The starting design is a 118-residue nanobody directed at an SGF29 C-terminal domain-containing protein from Ochrophyta. All structures and binding outcomes here are computed, so experiments could show something different.

Target sequence: MPLPPSPTPPPHLSAGDQVAIMLSPTSPTEWILAKVLSYNPDLQMYRIADEDPDLPNKTYNLPTPQVHLLNLAPHQIQKNDLIHAVYPDTTSFYSAKVICMRKVGGGNVVYVHFKDDQDEMGVTHEKPVLLKHVKKM

Starting nanobody, numbered sequentially like the target: QVQLQESGGGLVQAGGSLRLSCAASGTISNIFFTGWYRQAPGKERELVAGIFSDGSAVYADSVKSRFTISRDNAKNTVYLQMNSLKPEDTAVYYCAAVKNPASFKGYWGQGTQVTVSS

Here is the predicted structure of the unmutated complex.
Amino acid sequence: MPLPPSPTPPPHLSAGDQVAIMLSPTSPTEWILAKVLSYNPDLQMYRIADEDPDLPNKTYNLPTPQVHLLNLAPHQIQKNDLIHAVYPDTTSFYSAKVICMRKVGGGNVVYVHFKDDQDEMGVTHEKPVLLKHVKKM
Amino acid sequence: QVQLQESGGGLVQAGGSLRLSCAASGTISNIFFTGWYRQAPGKERELVAGIFSDGSAVYADSVKSRFTISRDNAKNTVYLQMNSLKPEDTAVYYCAAVKNPASFKGYWGQGTQVTVSS
């Protein structure tokens, strides 16, 4: 008996597209920024490259529940939203609260307060993150 | 070569339960991932749940908390316990195994029908 027809690849995913991936399906769940290498539509599994420059050859084979599209539109983000975003100069997602969003240099930049990001004076400074590096919780 | 045989499908009332089995035969050492997939008429095939060689499991959001995937290594069998079934769960359920992740080759069963009546 032949296999049923495979669905077409999900929209917005191509080799080179950035995604959030779940490092482990067990607790605690952590998300990191990664890049799609390929997608197998029959198995609904992605081959993924880690974007950490210290791990240049690290790849993963992840089923779709461990891969989250980074495709938020500007109208889907509001002040005080609780989100996950890539901390500046890292490839890891952390909890944050949206302060505002501005269009800068042709792209959307979200200004956030990251959880537990107070300086030694107890002040939490706004951090800029790209909208394409934000996922909802 | 790995051969998979699904069983346990059938007709059940909404709110009921079924347990699907995926028995493996042939050369089955070092299975990286075994997944349950479903396809309803006119819809795209959907990964429902999967279990990795280390026993960790993933679930589609639509079945999380209602379905549980497990494995019995002595019987070379992967199970899908489906509780609180809804008419939307009606589909042909397929199991698939990935032996070598580098090649992305899947070994598929023939499918078992699950029908949930309201």

Much of the contact comes from the nanobody's framework. Its Arg45 forms a salt bridge with target Asp42, its Tyr37 and Trp108 lie against target Leu43, and its backbone at Arg45 and Leu47 hydrogen-bonds to target Gln44. Among the loops, CDR1 meets target Met45, Asn61 and Pro63, CDR2 covers a proline-rich patch including target Pro25, and CDR3 sets Phe104 among target Asn40, Met45, Tyr46, Arg47 and Asn61. Each variant is built on the best design so far, called the parent, and compared with it.

True or false: the G106A variant would outperform the parent in binding.

Prediction: False, it would underperform. Binder Gly106 in CDR3 only grazes target Leu43, yet with alanine there the nanobody has no reliable placement. The position may need glycine's small size or backbone freedom. Gly106 stays.

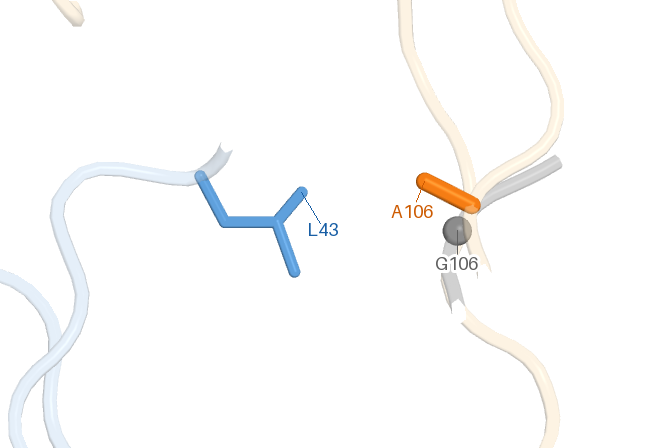
G106A beside target Leu43, with the old side chain gray, the new one orange and target residues blue. Throughout, dashed lines are the polar contacts of just the one model drawn; the description keeps to bonds found in a majority of the models.

Is the F33Y/F104L variant worth pursuing for binding?

Prediction: Yes, it is expected to bind better, and it becomes the parent. Binder Tyr33 keeps the contact with target Met45 but drops Pro63. The smaller binder Leu104 retains the backbone hydrogen bond to target Asn40 and rests on Met45 and Asn61, giving up Tyr46 and Arg47. Binder Pro101 also stops packing against target Asn61. These losses do not explain the gain, and neither swap can be credited alone.

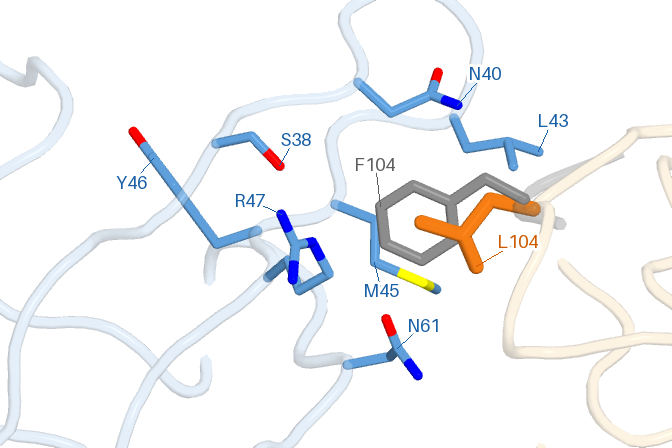
F104L among target Asn40, Met45, Tyr46, Arg47 and Asn61.

Does A96L/G106S reduce how well the binder holds the target?

Prediction: Yes, the computed hold is greatly reduced, and the parent stands. Binder Ala96 and Gly106 both sit at the edge of target Leu43, and enlarging them leaves no convincing bound arrangement. Crowding is plausible, in keeping with G106A, though the two effects cannot be separated.

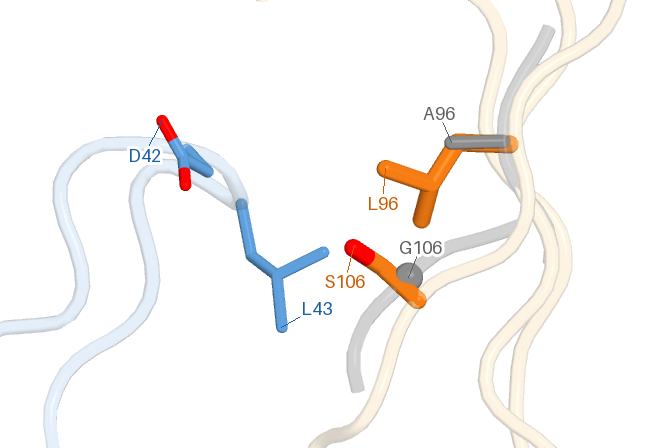
A96L/G106S near target Asp42 and Leu43.

Could V58Y/L104Q give the binder a tighter hold?

Prediction: No, a far looser one is expected, and both swaps are dropped. In the parent, binder Val58 fits against target Pro25, Pro63 and Gln66, while binder Leu104 covers target Met45. The variant cannot be placed with confidence. Tyrosine may be too bulky for the proline patch, although glutamine could also contribute.

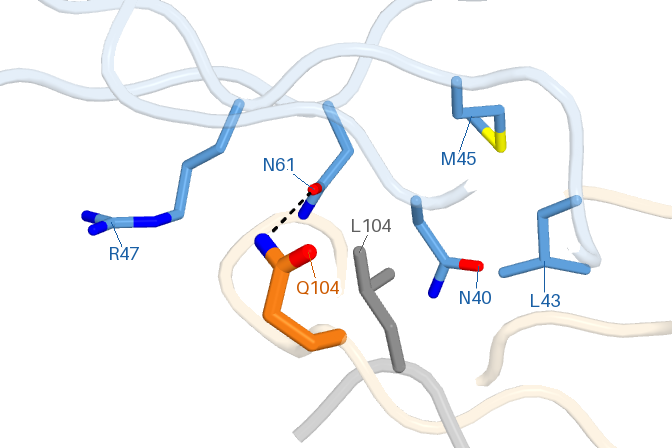
L104Q with target Asn40, Leu43, Met45, Arg47 and Asn61.

True or false: F52Y/A102D would bind the target better than the parent does.

Prediction: True, and both swaps carry forward. Binder Phe52 touched target Pro63, whereas Tyr52 lies against target Pro25 and hydrogen-bonds to Gln66. Binder Tyr33 also gains target Pro63, while binder Phe32 slips off target Asn61. Tyrosine seems suited to a surface offering both proline rings and an amide. Binder position 102 makes no lasting contact before or after, but an indirect contribution remains possible.

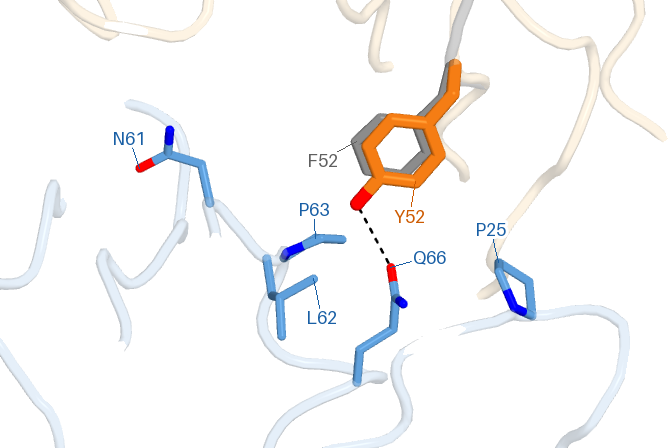
F52Y with target Pro25, Asn61, Leu62, Pro63 and Gln66.

Is Y59Q worth pursuing for binding?

Prediction: Not for binding, which is modelled as about unchanged, so Tyr59 stays. Tyrosine and glutamine at this CDR2 position both merely brush target Pro65, suggesting that the side chain matters little. Extra packing between binder Arg45 and target Asp42 brings no evident benefit.

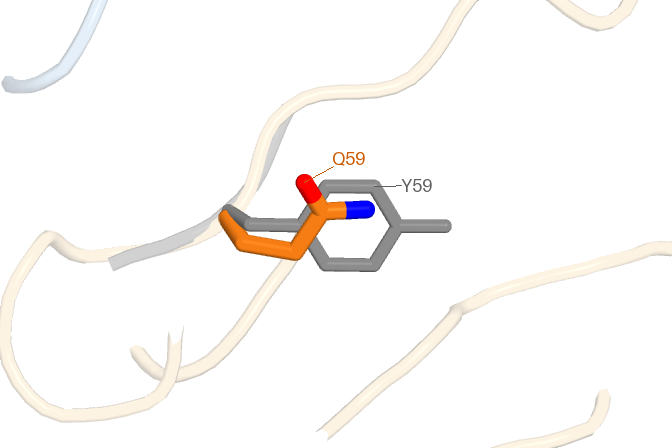
Y59Q on the binder, with no target residue near enough to draw.

Does S56R/V58K weaken the binder's hold?

Prediction: Yes, the predicted hold is much weaker, and the parent is kept. Binder Ser56 and Val58 both rest on target Pro25, with Val58 also reaching target Gln66. After the swaps, no dependable complex emerges. Long, positively charged side chains probably fit this compact, uncharged patch poorly.

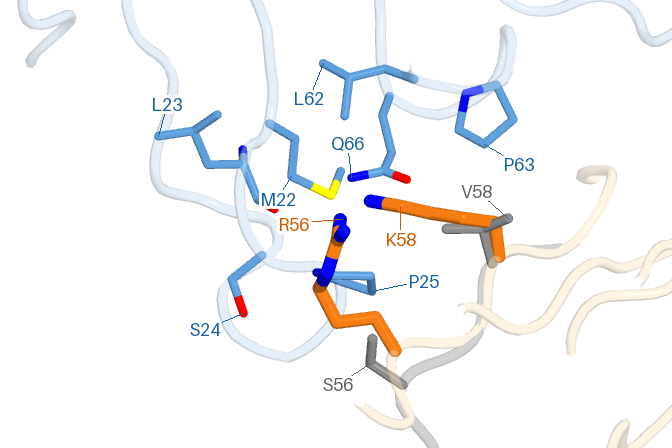
S56R/V58K overlaid on the parent's pose, near target Ser24, Pro25, Pro63 and Gln66.

Could A57I tighten the hold on the target?

Prediction: No, the modelled hold is far looser, so Ala57 stays. Either residue only skims target Pro25, but the neighbours change. Binder Tyr52 loses its hydrogen bond to target Gln66, binder Ser56 leaves target Pro25, and binder Tyr33 leaves target Pro63. New contacts with target Asn61 and Asp42 apparently fail to compensate. The branched isoleucine may shift how CDR2 sits.

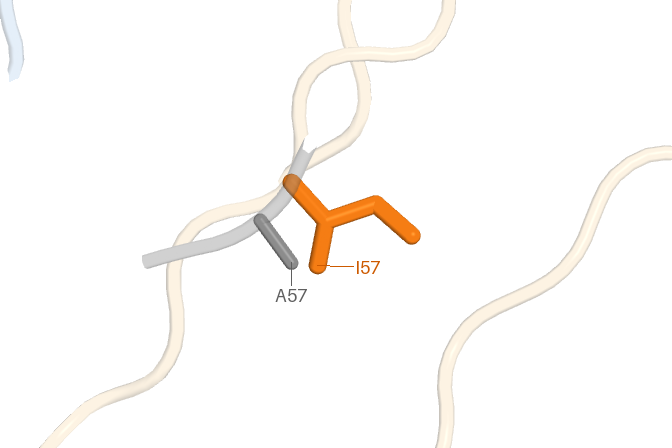
A57I on the binder, with no target residue within drawing range.

True or false: the Y59G/L104T variant would outperform the parent.

Prediction: False, the two would roughly tie, and the parent remains. Binder position 59 stays marginal to target Pro65. Binder Thr104 loses leucine's packing against target Asn40, Met45 and Asn61 but keeps the backbone hydrogen bond to Asn40. That side-chain packing therefore appears dispensable.

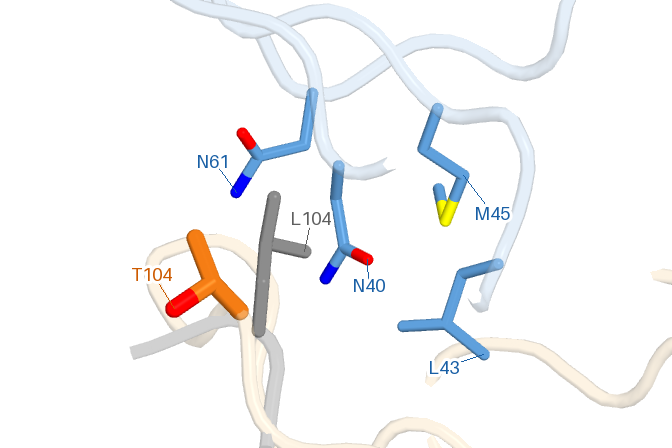
L104T with target Asn40, Leu43, Met45 and Asn61.

Is Y59K/P101T worth taking further for binding?

Prediction: No, expected binding is much the same, and neither swap is kept. Binder Lys59 hardly reaches target Pro65, and binder Thr101 makes the same backbone hydrogen bond to target Asn61 as proline did. Binder Arg45 loses its salt bridge and hydrogen bond to target Asp42, and the contacts do not show why this costs so little.

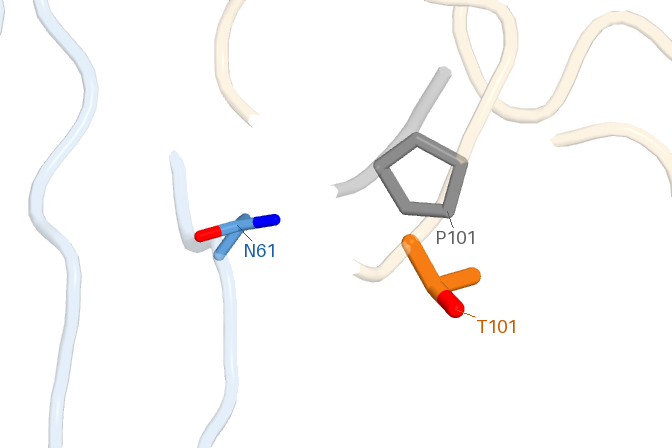
P101T beside target Asn61.

Does Y52F/S56G reduce the binder's grip?

Prediction: No, the computed grip is essentially unaffected, and the parent stays. Lacking the hydroxyl, binder Phe52 loses the hydrogen bond to target Gln66 but nestles against Pro25, Pro63 and Gln66. Binder Gly56 gives up serine's packing and only grazes target Pro25 and Thr26. Broader ring contact may offset these losses, so the hydrogen bond does not look essential.

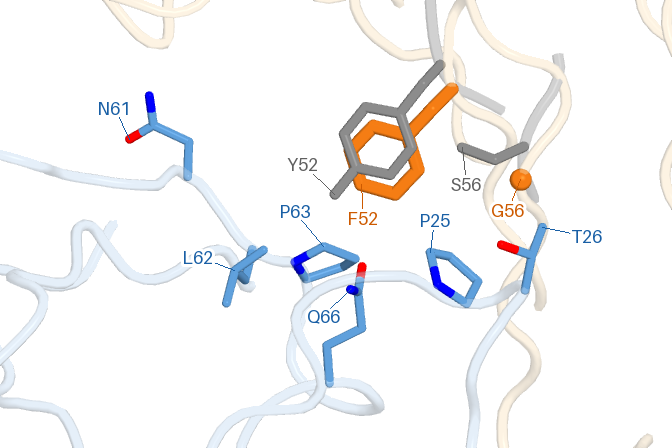
Y52F/S56G with target Pro25, Thr26, Pro63 and Gln66.

Could Y33N/A57I give a firmer hold?

Prediction: No, a far looser hold is predicted, and the variant is set aside. The parent's Tyr33 spans target Met45 and Pro63, while the variant finds no trustworthy placement. Asparagine would offer those nonpolar residues less surface, but A57I is very damaging by itself, so the cost of Y33N is unknown.

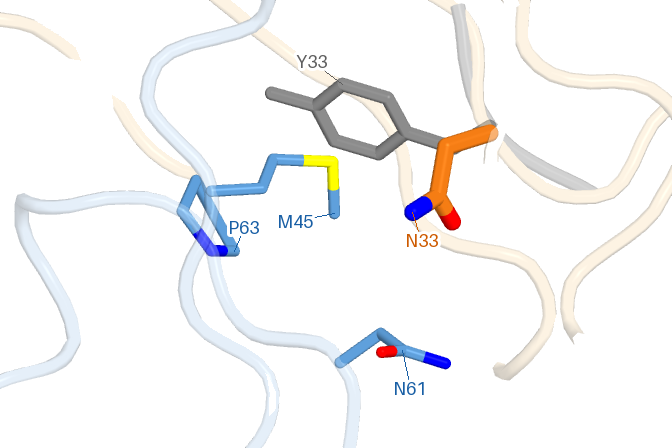
Y33N overlaid on the parent's pose, with target Met45, Asn61 and Pro63.

True or false: Y59I/L104E would beat the parent in binding.

Prediction: False, they would come out about level, and the parent is retained. Binder Ile59 remains peripheral to target Pro65. Binder Glu104 keeps the backbone bond to target Asn40 and trades leucine's packing for a salt bridge with target Arg47, while the backbone of binder Ser103 bonds to target Asn61. The cost of stripping water from the charges may cancel these gains.

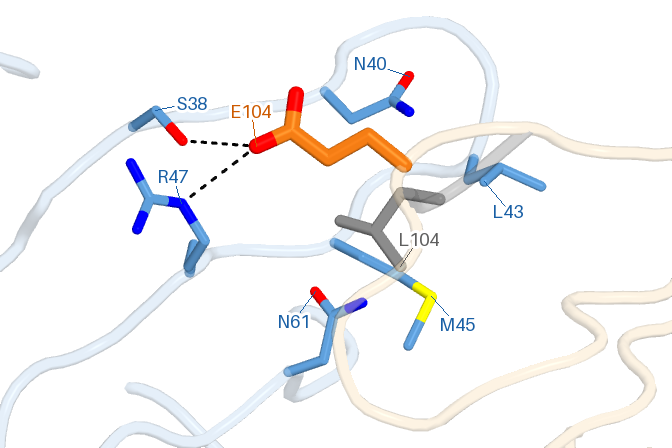
L104E with target Asn40, Met45, Arg47 and Asn61.

Is the F32W variant worth pursuing for binding?

Prediction: Yes, it is modelled to bind better and becomes the parent. Binder Phe32 in CDR1 scarcely reached target Asn61, whereas Trp32 lies against both Asn61 and Met45. Binder Leu104 also gains contact with target Leu43. The larger indole probably spans a gap that the phenyl ring left open, and methionine is a good partner for aromatic rings.

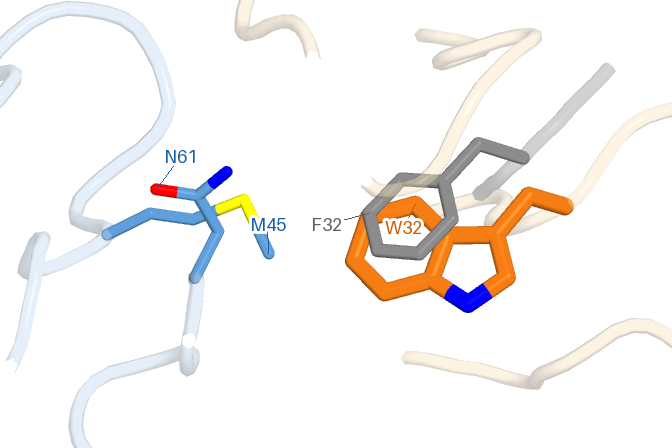
F32W beside target Met45 and Asn61.

Does L104V loosen the binder's hold?

Prediction: No, the expected hold stays similar, and Leu104 is kept. Leucine touches target Asn40, Leu43, Met45 and Asn61. The shorter valine keeps Leu43 and Asn61 and makes a backbone hydrogen bond to Asn40. Again, this binder position seems tolerant of side-chain changes.

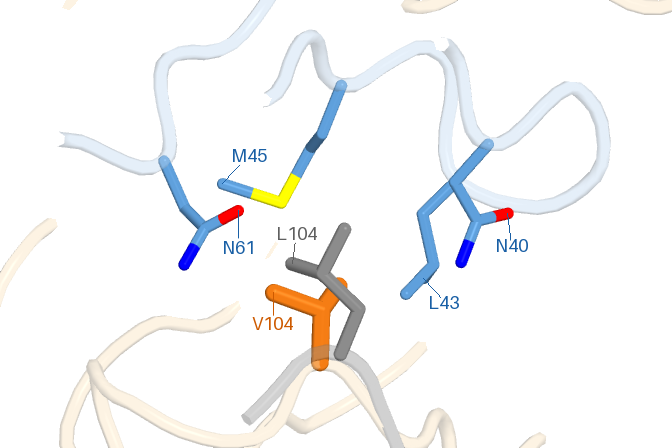
L104V with target Asn40, Leu43, Met45 and Asn61.

The best design overall carries F32W/F33Y/F52Y/A102D/F104L. It has a confidently modelled interface and is predicted to bind far better than the start.

Final sequence: QVQLQESGGGLVQAGGSLRLSCAASGTISNIWYTGWYRQAPGKERELVAGIYSDGSAVYADSVKSRFTISRDNAKNTVYLQMNSLKPEDTAVYYCAAVKNPDSLKGYWGQGTQVTVSS

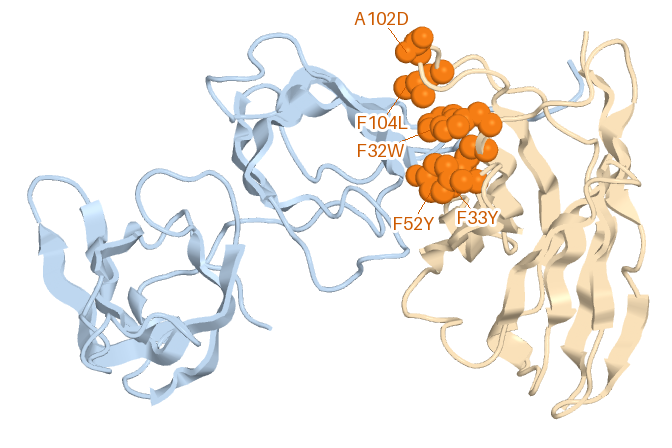
The whole final complex, with the target pale blue, the binder pale orange and the side chains that differ from the start as orange spheres.

For this target, the predictions favor a binder whose framework residues Tyr37, Arg45, Leu47 and Trp108 cradle target Asp42, Leu43 and Gln44, although no swap tests them directly. They favor aromatic side chains in the loops: most clearly tryptophan at binder position 32 over target Met45 and Asn61, alongside tyrosine at 33 and tyrosine or phenylalanine at 52 near the target's prolines. Binder positions 101 and 104 can contribute through their backbones. Leucine, valine, threonine and glutamate all appear acceptable at 104, and position 59 is similarly permissive.

The predictions also favor keeping binder Ala57, Val58 and Gly106 compact. Isoleucine at 57 and alanine at 106 are each unfavorable alone. Bulky or positively charged residues at 56 and 58, and leucine at 96, are best avoided too, though that evidence comes only from paired swaps.